Client: A glutamate on one strand of my target, a DUF982 domain-containing protein from Rhizobiaceae, meets two loops of a nanobody.

The target is: MKLPDLPWSTALVVTFQNGTEHIFHGPYDALDFLENEWPLRHGIRYNRATRSCRGALNKMTPLAIAREDFVSACFEAGMTPKAVPPIFATKIAGARSAK

The starting nanobody is: QVQLVESGGGLVQAGGSLRLSCAASGSGVSFFTKGWYRQAPGKERELVAAITLVGLTNYADSVKGRFTISRDNAKNTVYLQMNSLKPEDTAVYYCNFKEPKPYRSSGPAYQYWGKGTPVTVSS

Predicted complex (target, then binder):
Amino acid sequence: MKLPDLPWSTALVVTFQNGTEHIFHGPYDALDFLENEWPLRHGIRYNRATRSCRGALNKMTPLAIAREDFVSACFEAGMTPKAVPPIFATKIAGARSAK
Amino acid sequence: QVQLVESGGGLVQAGGSLRLSCAASGSGVSFFTKGWYRQAPGKERELVAAITLVGLTNYADSVKGRFTISRDNAKNTVYLQMNSLKPEDTAVYYCNFKEPKPYRSSGPAYQYWGKGTPVTVSS
């Protein structure tokens, strides 16, 4: 059974340590990254973000708290998140506006 | 729809300098990674320099210390300052804007290319 898709009102673009950039639309994206590809799977902010994002997907934690905790974990791990407007994120996901 | 217009190329003597500019039209482009690639005759297109949304820069080894990438987000413009030019820098230079990729999507990020601006460095 899949976890519900609960997007944040503003997505986040995260610049990885290797310079690549990815868009995170909500706690599902964030939790997948935290559990499967996070560079340093330890730390207070990492653990809090993992719990908050899981809690948000189970509707136990507000979406905004999970977002803030994910941002904090990114800084702890040396990655820089930036907010992206929802309309921009939608157009990027479609990728049909460019050749 | 994004359109990229390069300017600033031309003929220059070795040791000289050029500044390339690339202006973009379209919505949301301030969030793109911006860069410059070049292609010399008979060679593959190669990355020269890139600058991410947060200002992280990356340069090809062959241009480090001589070329500087910068941007003006208000004008949706990326620049390449090319100093101490060598004949080996002769190529067509292409502006590139790359969309951020959704984390869970597969495949490469979508990207936009300019038509290119030729740079010739004479001995």

Consultant: Every structure and outcome here is computed, not measured. Numbering runs sequentially along each chain, without an antibody scheme. Substituted residues are the binder's, and the partners they touch are the target's. Each candidate builds on, and is compared with, the reference, our best design so far.

Client: Take T52I, V54I, P102R and Y103W. Thr52 grazes that glutamate, Glu21; Val54 rests on Thr15, Thr80 and Lys82; Pro102 brushes His25; Tyr103 lies against Phe16, Phe24 and Phe33. Would this hurt the binder's grip?

Consultant: No, predicted binding improves greatly, making this the reference. The pose shifts: Ile52 packs on Glu21, Ile54 keeps valine's partners, and Arg102 forms salt bridges with Asp5 and Asp29. Trp103 retains the aromatic contacts and a backbone bond to Ile23, and hydrogen-bonds to Asp32. Matching charges and a larger ring plausibly help, though no substitution is isolated.

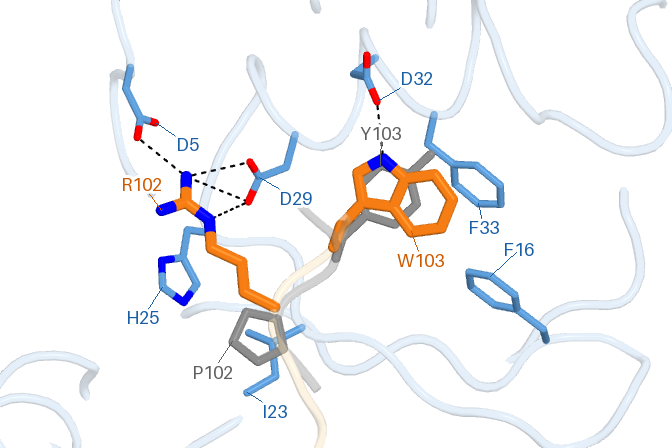
Y103W and P102R near target Asp5, Asp29 and Phe33, with old side chains gray, new ones orange and target residues blue. The close-ups each come from a single predicted structure, whose polar contacts are dashed; the description keeps to bonds found in a majority of the models.

Client: Could L53P, I54T, R102I and R104Y cost some grip? Leu53 touches Val13 and Lys82 and makes a backbone bond to Glu21, Ile54 covers Thr15, and Arg104 pairs with Asp32 and Glu37.

Consultant: Yes, the modelled grip loosens sharply, leaving no reliable pose. Losing both arginines probably strands the target's acidic patch, and proline cannot donate a backbone hydrogen bond.

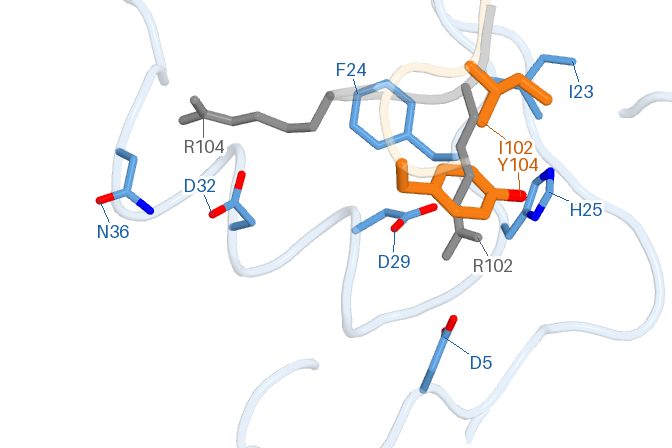
R102I and R104Y overlaid on the reference pose, near target Asp5, Asp29 and Asp32.

Client: Thr33 hydrogen-bonds to Glu21, Leu53 and Ile54 share Lys82, and Tyr110 leans on Ala95 and Arg96. Are T33V, L53I, I54T and Y110D beneficial, detrimental or neutral?

Consultant: Detrimental, by prediction. In a shifted pose, Ile53 loses Val13, Thr54 loses Lys82, and Asp110 finds no steady partner. Val33 has threonine's shape without its hydroxyl, so the Glu21 bond goes too, which may contribute.

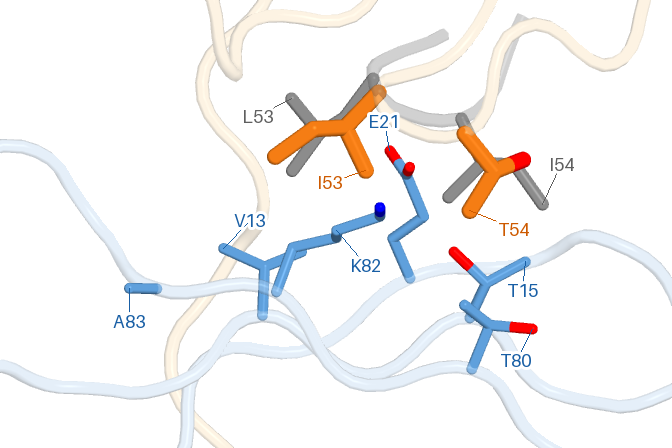
L53I and I54T near target Val13, Thr15 and Lys82.

Client: Would E99Y and W103L hurt? Glu99 rests on Ile23, and Trp103 among the phenylalanines.

Consultant: Yes, binding is expected to weaken severely, and the placement becomes uncertain. Leucine likely covers too little of that aromatic surface, though Tyr99 may share the blame.

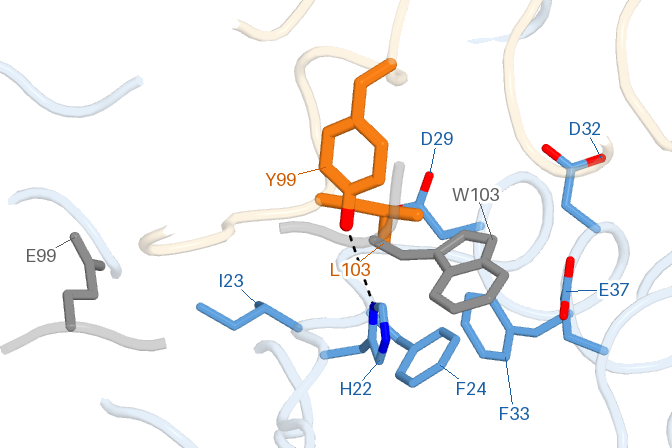
W103L and E99Y near target Ile23, Phe24 and Phe33.

Client: Could T33N, I54T, R102S and Y110I loosen things? The old residues reach Glu21, Thr15, Asp29 and Arg96, respectively.

Consultant: Yes, the computed grip is far weaker, with no dependable pose. Serine cannot replace arginine's salt bridges, one plausible cause among several.

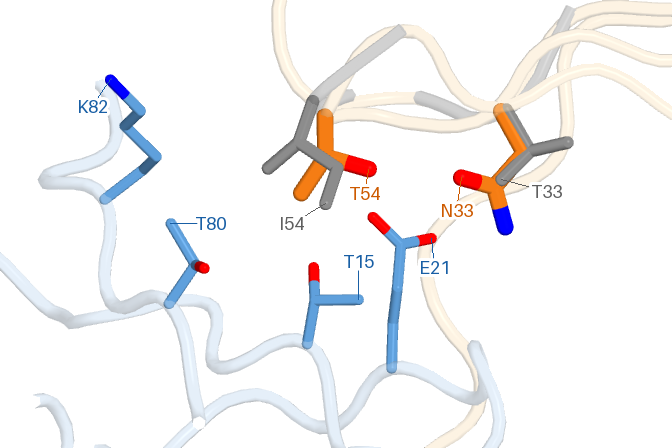
I54T and T33N overlaid on the reference pose, near target Thr15 and Glu21.

Client: How would you label F31W, I52Q, R102K and W103F? Phe31 touches Val84 and Pro85, Ile52 touches Glu21, and Arg102 and Trp103 both reach Asp29.

Consultant: Strongly detrimental in the model. Gln52 gains hydrogen bonds to Thr15 and Gly19, but Trp31 loses Pro85, Lys102 makes neither salt bridge, and Phe103 loses the Asp32 and Ile23 bonds. Keeping a charge and a ring seems insufficient: arginine's broad guanidinium and tryptophan's ring NH may matter.

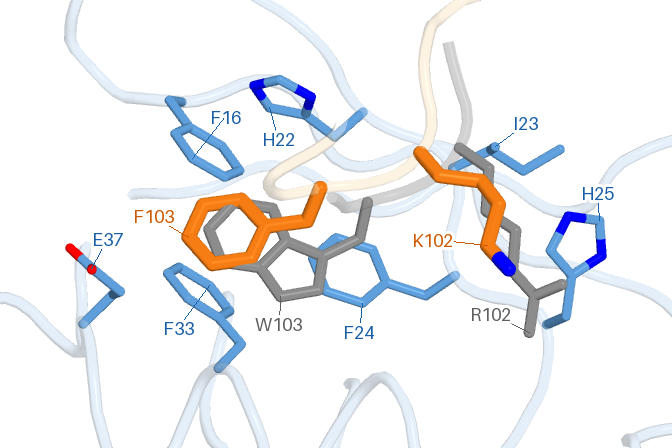
W103F and R102K near target Phe24, His25 and Phe33.

Client: Would T33F and K101R hurt? Thr33 bonds to Glu21, and Lys101 pairs backbone to backbone with Ile23.

Consultant: Yes, predicted binding falls steeply, without a trustworthy pose. Arginine could keep a backbone bond, so I suspect the bulky phenylalanine replacing a hydroxyl.

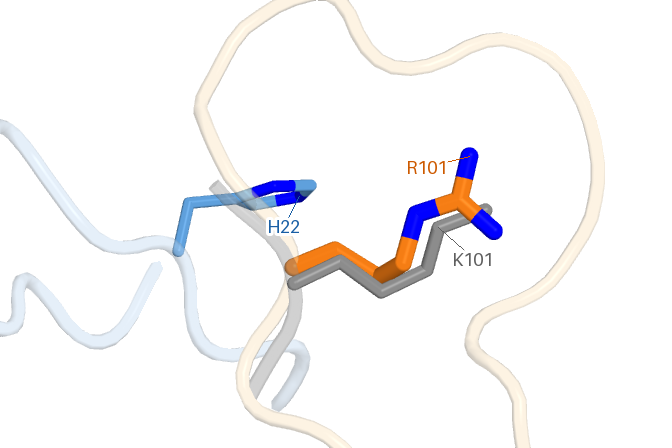
K101R beside target His22.

Client: Could I52L and Q111L cost anything? Ile52 packs on Glu21, while Gln111 only skims Ala98.

Consultant: Yes, the expected grip loosens. Leu52 still meets Glu21, and Leu111 merely brushes Ala98 and Lys99. These contacts don't explain the decline.

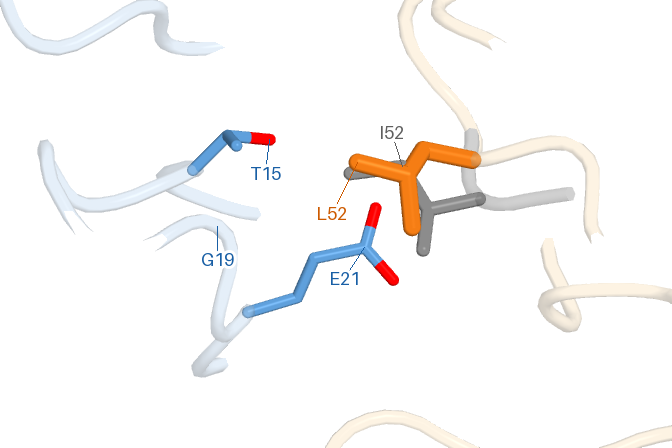
I52L near target Thr15, Gly19 and Glu21.

Client: What label fits T33R and Y110S, replacing the partners of Glu21 and Arg96?

Consultant: Heavily detrimental, as predicted, with no settled pose. Arginine complements glutamate's charge but may be too long here, and serine gives up tyrosine's packing surface.

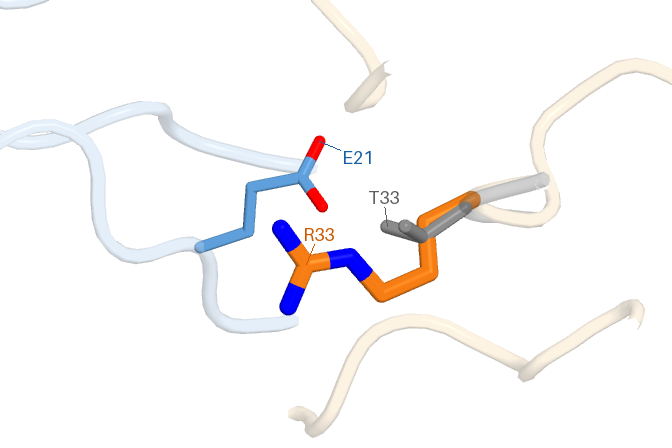
T33R overlaid on the reference pose, beside target Glu21.

Client: Would G28P and F31Y hurt? Gly28 hardly reaches Thr90, and Phe31 sits on Val84 and Pro85.

Consultant: Yes, modelled binding is much weaker, and no clear pose emerges. A hydroxyl may suit that nonpolar patch poorly, or proline may constrain the loop.

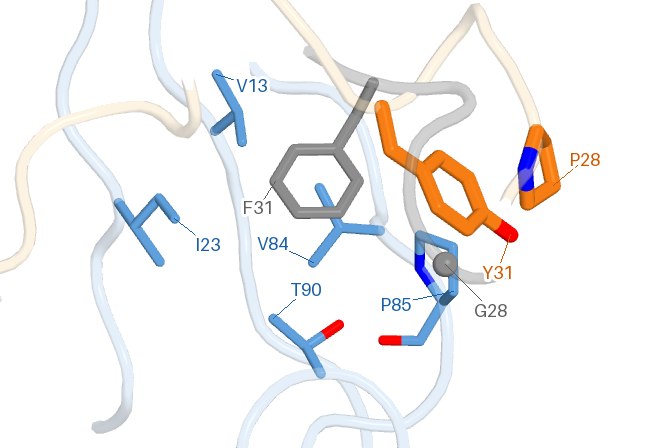
F31Y and G28P overlaid on the reference pose, near target Val84, Pro85 and Thr90.

Client: Could G28R, L53A, Y110A and Y112F cost grip? Leu53 covers Val13 and Lys82, Tyr110 covers Arg96, and the others touch little or nothing.

Consultant: Yes, the predicted loss is large, and the pose is unresolved. The alanines remove packing surface, but the cause cannot be pinned on them.

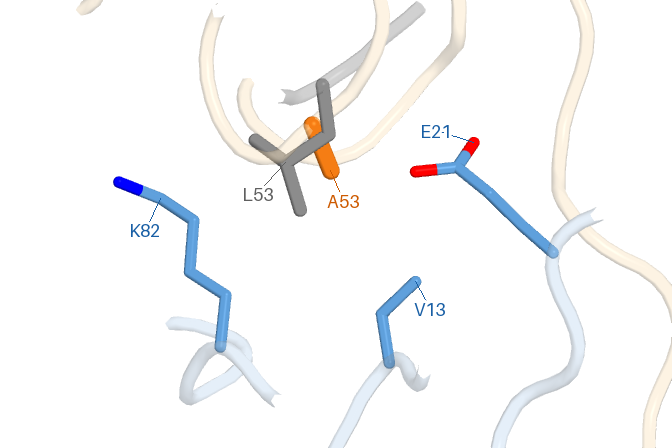
L53A near target Val13, Glu21 and Lys82.

Client: And your label for L53N and L56K? Leu53 has those same partners, and Leu56 just grazes Gly19.

Consultant: Beneficial, the model says, so this becomes the reference. Asn53 keeps the backbone bond to Glu21 but drops leucine's packing, and Lys56 has no steady contact. Binder Phe31 gains Ile23, while Tyr110 leaves Arg96 and framework Arg71 nears the like-charged Lys82. Phe31 may settle better, but the contacts offer no clear explanation.

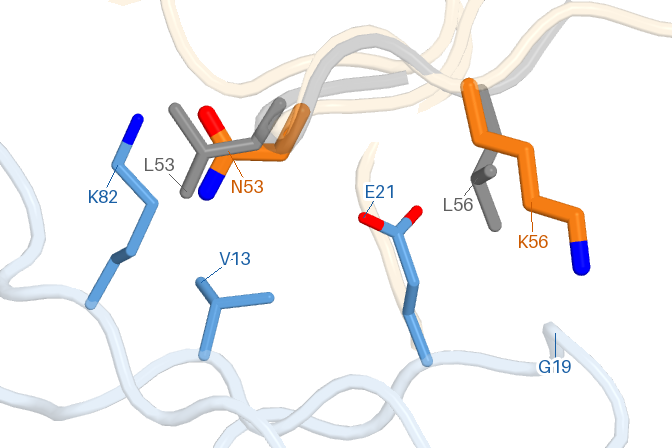
L53N and L56K near target Val13, Gly19 and Glu21.

Client: Would I52D and I54T hurt? Ile52 lies on Glu21, and Ile54 now on Thr15 and Thr80.

Consultant: Yes, computed binding drops sharply, with no convincing pose. Aspartate probably repels Glu21, and threonine offers less nonpolar surface.

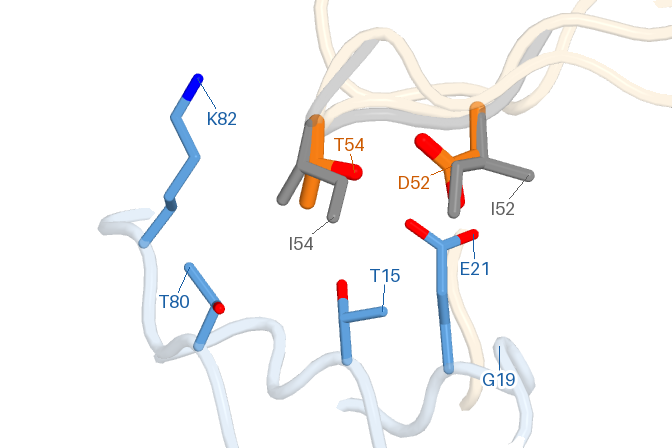
I54T and I52D overlaid on the reference pose, near target Thr15, Glu21 and Thr80.

Client: Could F31W, I52L, E99D and P100A cost grip? Phe31 and Pro100 share Val13 and Ile23, Ile52 meets Glu21, and Glu99 now forms a salt bridge with Arg96.

Consultant: Yes, the expected grip is far looser, and the placement doubtful. Resizing neighbours may spoil their fit, and the shorter aspartate may miss Arg96.

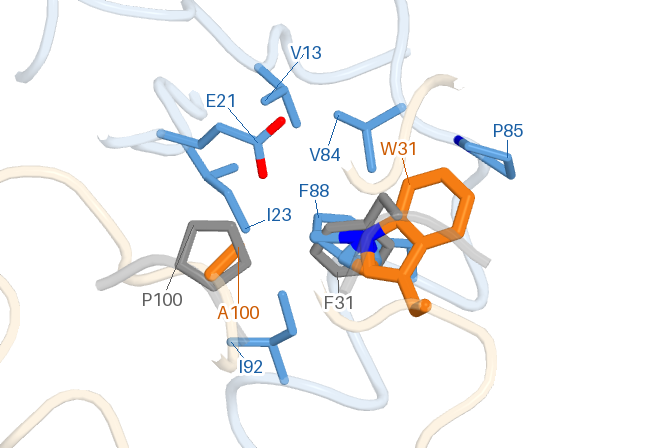
F31W and P100A near target Val13, Ile23 and Pro85.

Client: Which label suits S30L, F31M, N53L and E99D? Ser30 skims Pro85, Phe31 packs there, Asn53 bonds to Glu21, and Glu99 pairs with Arg96.

Consultant: Markedly detrimental in prediction, without a credible pose. Leu53 is compatible with an earlier reference, so losing the ring at 31 or shortening 99 seems likelier to matter.

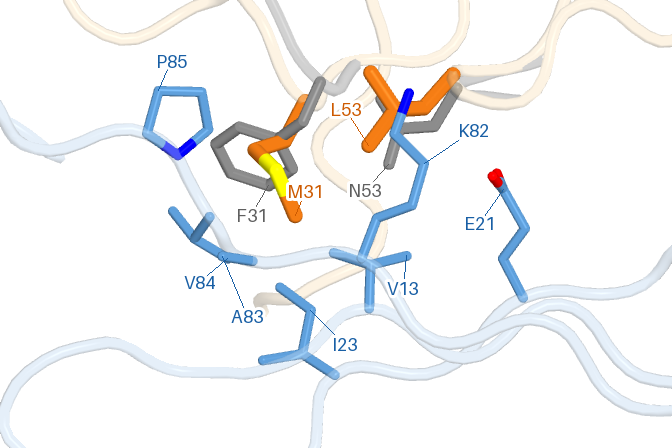
F31M and N53L overlaid on the reference pose, near target Val13, Glu21 and Pro85.

Client: Would G28P and T33P hurt? Gly28 now has no steady partner, and Thr33 still bonds to Glu21.

Consultant: Yes, predicted binding weakens. Pro28 picks up Ile87, but Pro33 only grazes Glu21, and binder Phe31 and Glu99 both leave Ile23. The lost hydrogen bond may outweigh the new packing.

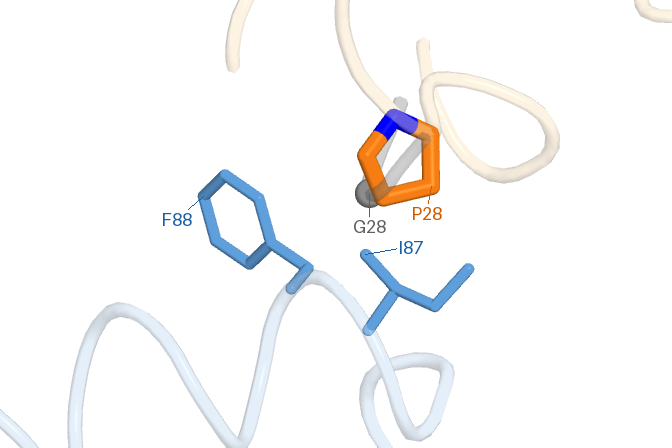
G28P near target Ile87 and Phe88.

Client: Which design comes out best overall?

Consultant: The one carrying T52I, L53N, V54I, L56K, P102R and Y103W. It is predicted to bind far better than the start, with moderate confidence in its interface.

Its sequence is: QVQLVESGGGLVQAGGSLRLSCAASGSGVSFFTKGWYRQAPGKERELVAAIINIGKTNYADSVKGRFTISRDNAKNTVYLQMNSLKPEDTAVYYCNFKEPKRWRSSGPAYQYWGKGTPVTVSS

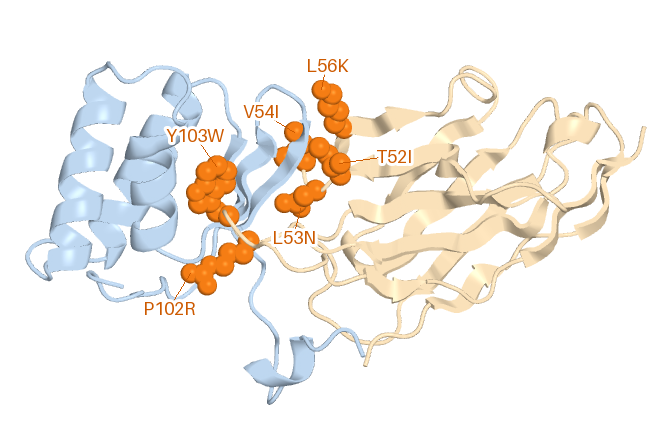
The final complex, target pale blue and binder pale orange, with side chains changed from the start as orange spheres.

Client: So what does this target want?

Consultant: The predictions favor tryptophan at binder position 103 against the target's phenylalanines, flanked by arginines at 102 and 104 for Asp5, Asp29, Asp32 and Glu37. Backbone bonds from 101 and 103 hold Ile23. Around target Glu21, they favor a small hydroxyl at 33, isoleucines at 52 and 54, and asparagine at 53, paired with lysine at 56. Binder Phe31 and Pro100 cover the nonpolar Val13 and Ile23, while Glu99 reaches Arg96.

They disfavor replacing Thr33 or Phe31, an acid at 52, threonine at 54, a smaller residue at 103, and losing the arginines. Since substitutions come in groups, each single-position preference remains an inference.